Reshaping a minibinder against Paenibacillus UreE

The target was the urease accessory protein UreE from Paenibacillus, possibly just one domain of it: MIIEQIVGRLEQLEPEKRASRHMEKVYMPSEDMLKKIQRVTTDHGTEIGIRLTQKADLADGDILHMDENNMIVIEVLPDDVLIISPRTIQEMGEIAHKLGNRHLPAQFEGSQMIVQYDYLVEEQLTQDGIPFAREKKKVKQAFRHVGHKH

The starting binder was an 84-residue miniprotein: GLSIAYFMLKQFRRVREGEEFDEEEFRRYLRENAGLSEKEAEEVAREFSEAYEIVKKEKGRRRRRYRRLYAEFFHSQVKEIRRQ

This is the structural model for those sequences.
């Protein structure tokens, strides 16, 4: 089976349509959301080729396949993350620059920065007194490594 | 969306051209194109002005990194405000 386009979002599917179908899941590490060409296997052993022609990355809850009796859905595994809440614009610039020097990708949600857990980052945040929390979180987008400089 | 992200980045490119931050133009853009209230636009513009000054003080790679970072942050902040 080759999947070239995402057919829908699980959160937008009517409950009756979801309940009437056998669901298989592709458990996916967050970094694989960037891979538009990959081979995956569902939790039921079904092998799937993904060859996306769309620009959008894969995301948690994407429906890869749906017919009358079956559906296949992506479930992104949570990352161990630091959620960073800098107190000022200057603090934000400073910590983000230090993360960039270490080639550690970051993303934003609202006014918070999100990075993958790193012991040295946690230590830095503690030393600098920058508010943060450590959580397991399904990220909305994959972390893009800064090693791919443009 | 995309036009707001581009607008944020475009503002920081003006630093290279030696231009000052135009807070009035920025607030107007937010009200007219992003649907923010005057109070919301004022708060975002004040913080953006701070980021603009920080970018002015930097050079080279550090300046380029700060521009990209702050453009992403303010786009994210405006999106959050609009979802209220």
């Amino acid at each position: 089976m080759i999947i070239e386009q995402i057919v829908g979002r699980l959160e937008q599917l009517e409950p009756e349509k979801r309940a009437s179908r056998h669901m298989e899941k592709v458990y996916m590490p967050s970094e694989d959301m960037l891979k538009k060409i990959q081979r995956v296997t569902t939790d039921h052993g079904t092998e799937i080729g993904i060859r996306l022609t769309q620009k959008a990355d894969l995301a948690d809850g994407d429906i890869l396949h749906m017919d009358e009796n079956n559906m296949i859905v992506i479930e992104v595994l949570p990352d161990d993350v630091l959620i960073i809440s800098p107190r000022t614009i200057q603090e934000m610039g400073e910590i983000a620059h230090k993360l960039g020097n270490r080639h550690l990708p970051a993303q934003f949600e609202g006014s918070q920065m999100i990075v993958q857990y790193d012991y040295l980052v946690e230590e830095q945040l503690t030393q600098d007194g920058i508010p943060f929390a450590r959580e397991k979180k399904k990220v909305k987008q994959a972390f893009r490594h800064v090693g791919h400089k443009h | 969306g995309l036009s707001i992200a581009y607008f944020m980045l475009k503002q920081f490119r003006r630093v290279r051209e030696g231009e000052e931050f135009d807070e009035e133009e920025f607030r107007r853009y937010l009200r007219e194109n992003a649907g923010l209230s005057e109070k919301e636009a004022e708060e975002v513009a004040r913080e953006f002005s701070e980021a603009y000054e920080i970018v002015k003080k930097e050079k080279g790679r550090r300046r380029r990194r700060y521009r990209r970072l702050y453009a992403e942050f303010f786009h994210s902040q405006v999106k959050e405000i609009r979802r209220q």

The site on the target ran along a helix from I89 to N101, then across a strand carrying F108 and a loop containing G110 and S111. It mixed hydrophobic side chains, such as I89, M92 and F108, with small residues, such as G93 and A96, and polar ones, such as E94 and H97. The binder met it mainly with its fourth helix, from R62 to R83, while its third helix reached the I89 end.

All structures and outcomes here came from computation, and no affinity was measured. A script chose the swaps, and each candidate was built on and compared with the current lead, meaning the best design up to that point.

1. Y70Q/E72W appeared to impair predicted binding severely. In the starting binder, Y70 rested against the target's I89 and G93 and hydrogen-bonded to the I89 backbone, while E72 lay against the target's F108. The candidate could not be placed on the target with any confidence, so it offered no new contacts to inspect. Glutamine lacks tyrosine's broad ring and reach, and tryptophan is much bulkier than glutamate. Either change could have done the damage, and both were dropped.

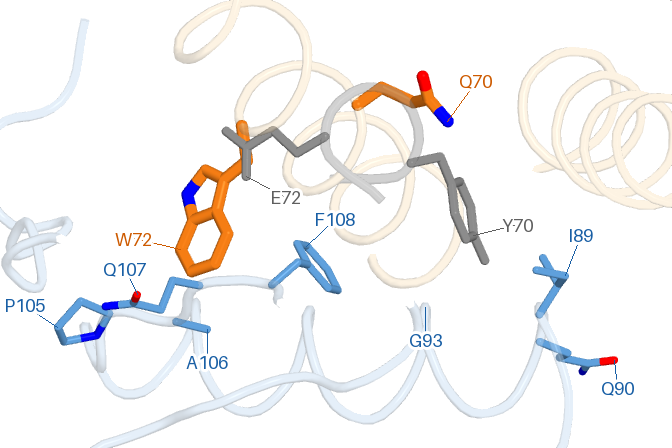
Y70Q/E72W laid onto the earlier design's pose near the target's I89, G93 and F108, with old side chains in gray, new ones in orange and target residues in blue. Each close-up shows one of several predicted models, with close polar atoms joined by dashes; the text follows the consensus of the predictions, so the two can differ.

2. Against the target, the E50R/A51E variant was predicted to perform far worse than the current lead. Both positions sat on the binder's third helix and had only grazed the target's I89. After the swaps, no reliable binding arrangement emerged. Such light contacts did not explain so large a loss. Replacing a small alanine with a charged glutamate beside a hydrophobic residue may have been costly, but the charge reversal at position 50 could also have been responsible.

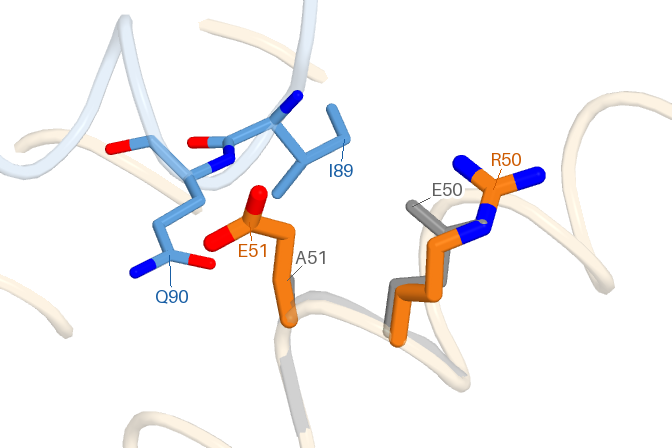
E50R/A51E laid onto the earlier design's pose, beside the target's I89 and Q90.

3. R62S yielded a binder expected to grip the target about as firmly as the current lead. R62, on the binder's fourth helix, had leaned on the target's H97 and formed a hydrogen bond with it. The much shorter serine hardly reached H97, although the binder's L69 now touched that histidine. The hydrogen bond therefore seemed dispensable in this setting. With no gain to show, the swap was not kept.

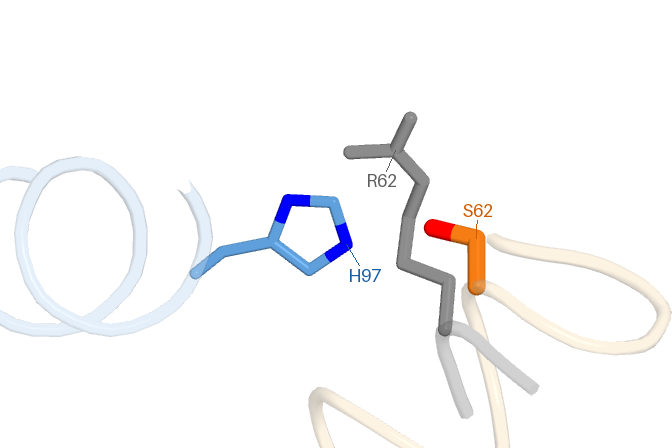
R62S beside the target's H97.

4. L69I appeared to improve binding in the model. In the middle of the binder's fourth helix, L69 had contacted the target's A96 and F108. Isoleucine kept A96 and touched M92 and H97 in place of F108. The two side chains are equally large and similarly hydrophobic, but isoleucine branches closer to the backbone, which may have fitted it more snugly against the target's helix. This candidate became the current lead.

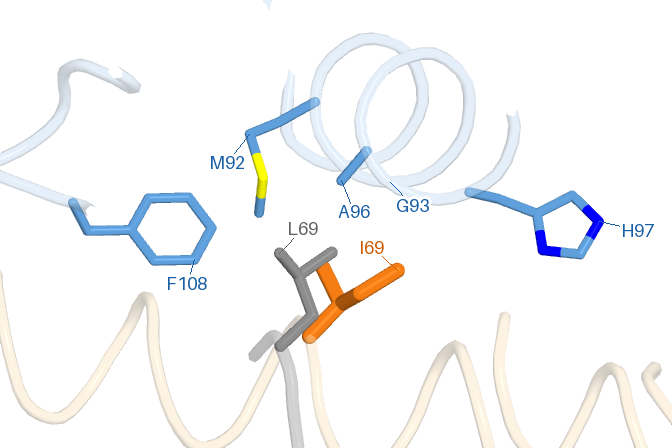
L69I among the target's M92, A96, H97 and F108.

5. The R62Y/I69N variant fared worse than the current lead in the prediction. The binder's Y62 still lay against the target's H97 but lacked arginine's hydrogen bond. Its N69 held on to A96 alone, giving up the contacts isoleucine had made with M92 and H97. Since R62S had shed the same hydrogen bond at little cost, a polar amide in a largely hydrophobic spot was the likelier problem, though the pairing left that unproven. The lead kept R62 and I69.

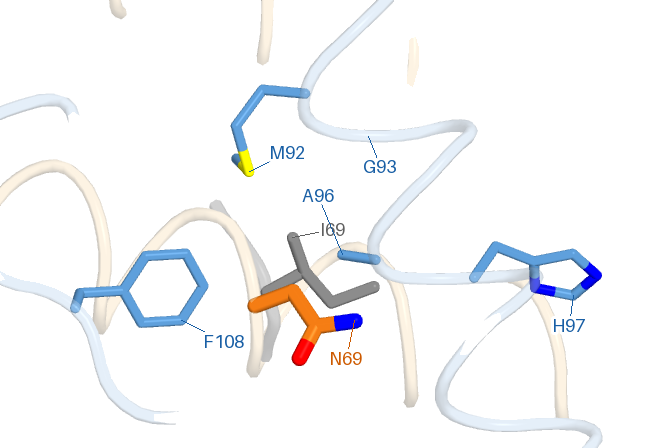
I69N, one of the two swaps in this candidate, near the target's M92, A96 and H97.

6. I69F gave a binder with a weaker predicted hold than the current lead. The phenylalanine kept the target's A96 but left M92 and H97, reaching instead toward A106, F108 and M113. Elsewhere, the binder's R65 picked up the target's N101, while its E47 lost I89 and its Y66 lost H97. The large ring may have nudged the binder out of its better seating, suggesting that hydrophobicity alone was not enough at position 69. Isoleucine stayed.

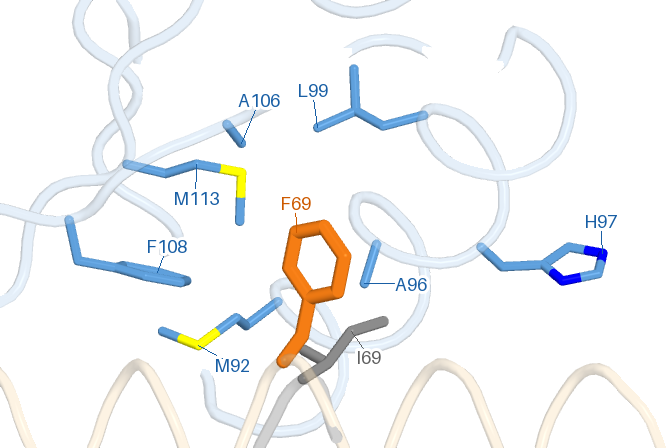
I69F with the target's M92, A96, A106, F108 and M113.

7. R83Q seemed to have essentially no effect on predicted binding. At the far end of the binder's fourth helix, R83 had sat close to the target's K140, putting two positive charges together. Neutral glutamine removed that pairing and only brushed the lysine. Long, flexible side chains at the rim of an interface can often turn toward water, so there may have been little repulsion to relieve. The swap was set aside.

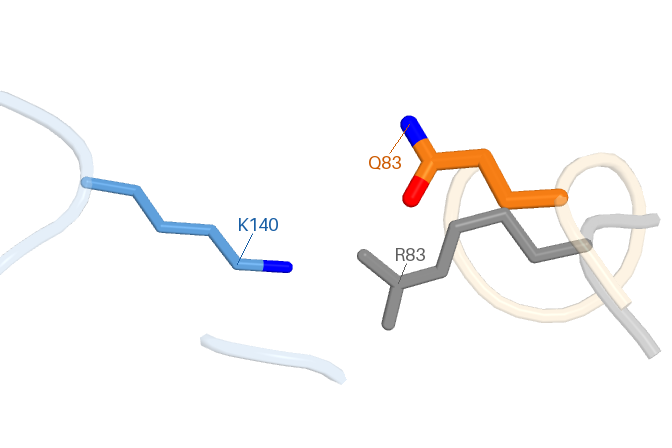
R83Q next to the target's K140.

8. In the model, the A51V/I69L variant performed on par with the current lead. Valine turned a glancing touch between the binder's position 51 and the target's I89 into proper packing. The restored leucine contacted M92, A96, F108 and M113, but not H97. Neighbors shifted too: the binder's Y70 gained a hydrogen bond to the target's G93 backbone, while its R62 lost the one to H97. Because leucine had earlier trailed isoleucine, valine may have made up the difference, but it was never tried alone. Neither swap was carried forward.

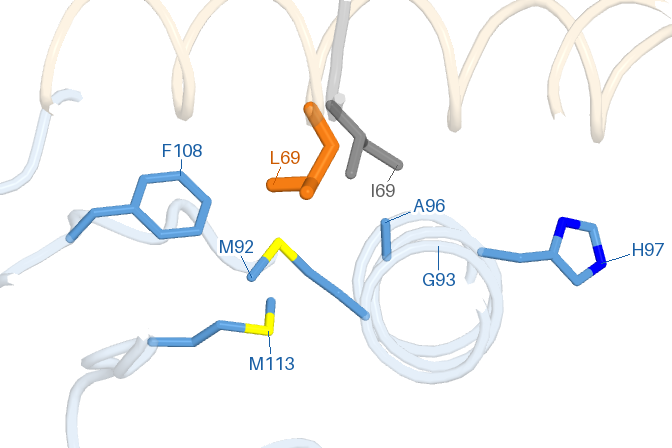
I69L, one of the two swaps in this candidate, among the target's M92, A96, H97, F108 and M113.

9. E72R/F73Y produced a binder computed to hold the target about as well as the current lead did. The binder's R72 lay on the target's F108, as glutamate had, and added a hydrogen bond to the A106 backbone. Its Y73 touched the same residues as phenylalanine: I89, M92, F108 and S111. That patch seemed to accept either aromatic ring, and the new hydrogen bond brought the pair no net advantage. The lead was unchanged.

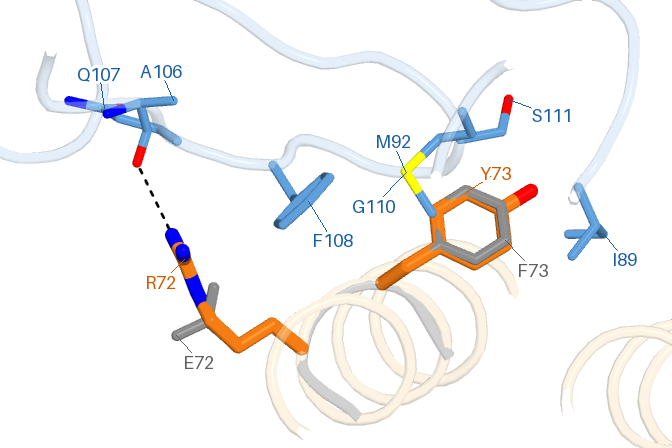
E72R/F73Y facing the target's I89, M92, A106, F108 and S111.

10. R61S appeared to leave predicted binding much as it was. Although it belonged to the binder's fourth helix, position 61 made no lasting contact with the target as either arginine or serine. Removing a long, charged side chain probably mattered little because it was doing no direct work at the interface. The lead retained R61.

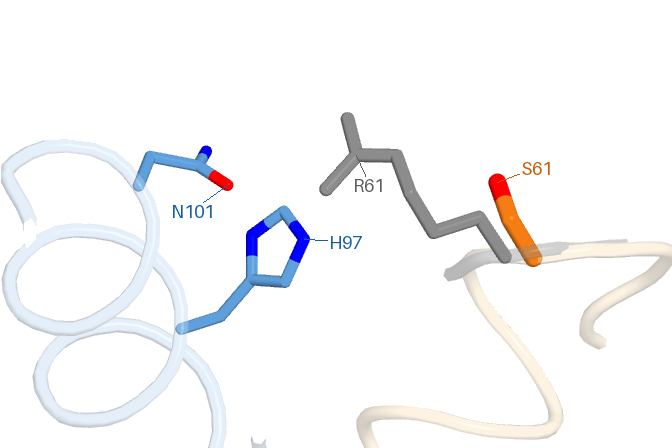
R61S with the target's H97 and N101.

11. The S76L variant was predicted to do worse against the target than the current lead. The binder's S76 had touched the target's F108 and hydrogen-bonded to the backbone of G110. Leucine preserved the F108 contact but had no hydroxyl to make that bond. The binder's E80 also lost G110, its E47 lost I89, and its R83 was no longer near K140. A bulkier, nonpolar residue may have pushed this end of the helix away from the target's loop, and it was not adopted.

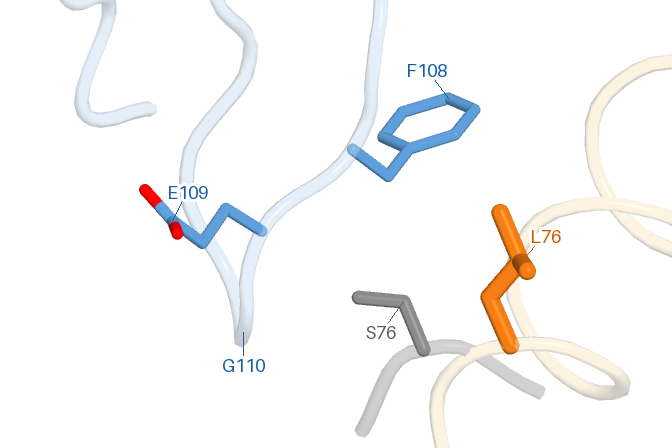
S76L beside the target's F108, E109 and G110.

12. Y70R yielded a binder with a far weaker predicted grip than the current lead, in which Y70 covered the target's I89, M92 and G93 and hydrogen-bonded to the I89 backbone. With arginine there, the model found no convincing way to seat the binder. Glycine leaves an open patch on a helix where a flat ring can lie, and a flexible, charged side chain was probably a poor substitute. This single swap also suggested that losing tyrosine could have accounted for the first candidate's result. Y70 remained.

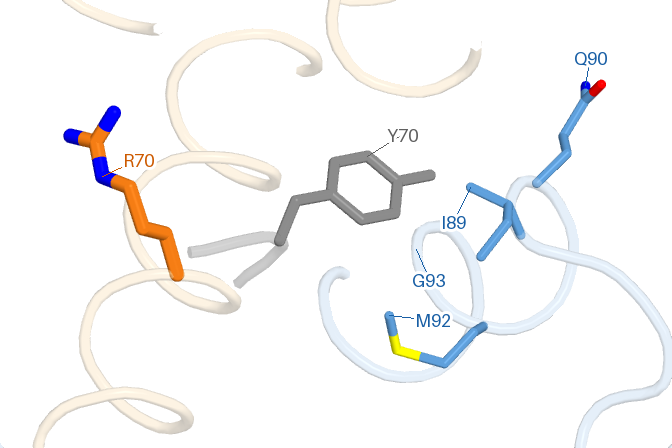
Y70R laid onto the earlier design's pose, against the target's I89, M92 and G93.

13. Y66F/F73Y appeared to strengthen predicted binding. The binder's Y66 had contacted the target's G93 and H97, whereas F66 lay over G93 and E94. Y73 again kept phenylalanine's contacts with I89, M92, F108 and S111. Around them, the binder's R62 traded its hydrogen bond to H97 for a salt bridge with E94, R65 reached N101, I69 left H97, and E58 came near the similarly charged E94. The salt bridge may have helped, but neither swap was tested alone, so neither could claim the gain. Both went into the new lead.

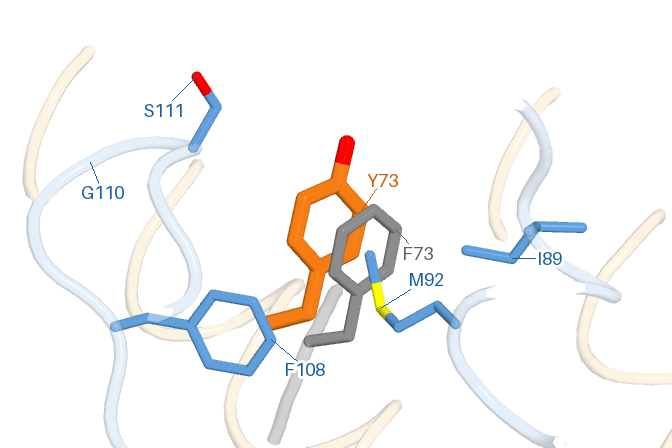
F73Y, one of the two swaps in this candidate, among the target's I89, M92, F108 and S111.

14. The E58V variant came out worse than the current lead in the calculation. E58 sat in the binder's loop before the fourth helix, near the target's negatively charged E94. Valine removed the like-charge pairing but made no consistent contact of its own. Meanwhile, the binder's R65 lost a hydrogen bond to the target's G100 backbone, I69 lost M92, and E80 lost G110. Local contacts did not explain the decline, though an altered loop may have shifted the helix that followed. E58 was kept.

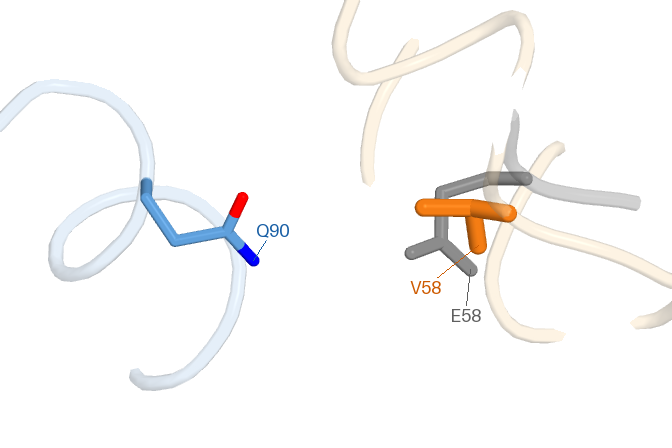
E58V with the target's Q90.

15. S76N gave a binder expected to grip less firmly than the current lead. Asparagine still touched the target's F108, but hydrogen-bonded to that residue's backbone in place of serine's bond to G110. The binder's E80 switched from packing against G110 to a hydrogen bond with its backbone, and I69 lost M92. Taken with S76L, this suggested that polarity alone would not do, and that serine's small size and short reach suited the gap. Serine stayed in place.

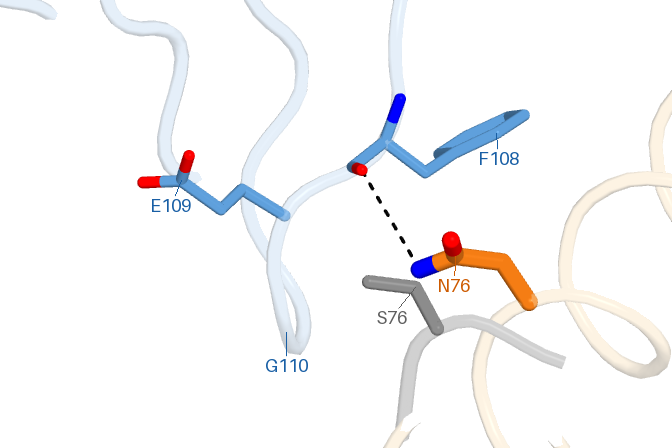
S76N beside the target's F108, E109 and G110.

16. E50Q appeared to make little difference to modelled binding. On the binder's third helix, E50 had by now settled against the target's I89, which glutamine only skimmed. Neither the negative charge nor that contact seemed essential, although this mild swap said little about how arginine had behaved there in the second candidate. It was not carried forward.

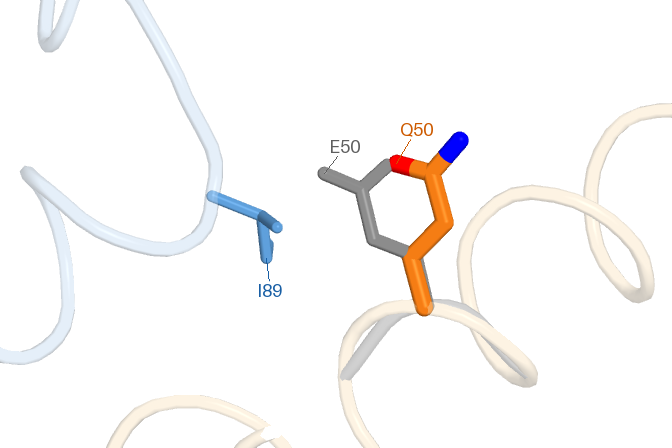
E50Q next to the target's I89.

The best design overall was candidate 13, which carried Y66F/L69I/F73Y. It was predicted to bind far better than the starting design, and its interface was modelled with confidence.

Its sequence was: GLSIAYFMLKQFRRVREGEEFDEEEFRRYLRENAGLSEKEAEEVAREFSEAYEIVKKEKGRRRRRFRRIYAEYFHSQVKEIRRQ

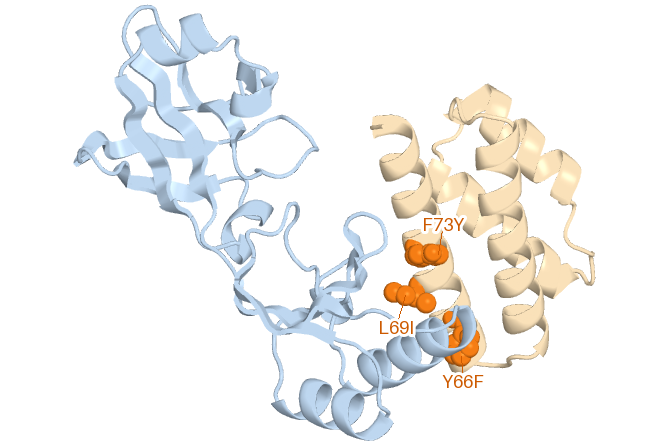
The whole final complex, with the target in pale blue, the binder in pale orange and the side chains that differ from the start as orange spheres.

What the predictions favored against UreE was a helix presenting a well-fitted hydrophobic face through binder positions 66, 69, 70 and 73. Tyrosine at 70 had the strongest support, with its ring over the target's I89, M92 and G93 and a hydrogen bond to the I89 backbone. Position 69 favored a medium-sized aliphatic side chain, with isoleucine preferred, and in the final model it touched the target's M92, A96, F108 and M113. Aromatic rings served at 66 and 73, where the best pairing tried was phenylalanine over G93 and E94 with tyrosine between I89 and F108.

Around that core, the predictions favored a small serine at binder position 76 to meet the target's G110 backbone, and glutamate over valine in the loop at 58. In the final model, the binder's R62 paired with the target's E94, R65 hydrogen-bonded along H97, G100 and N101, and I54 and F74 helped cover I89, though none of these contacts was shown to be essential. Serine at 61 or 62 and glutamine at 50 or 83 were tolerated in the leads where they were tried.

The changes the predictions warned against were replacing the binder's Y70 with a flexible polar or charged residue, putting a large ring or probably a polar amide at 69, enlarging S76, and combining E50R with A51E. Removing a like-charge pair or adding a hydrogen bond was not enough in itself to improve predicted binding.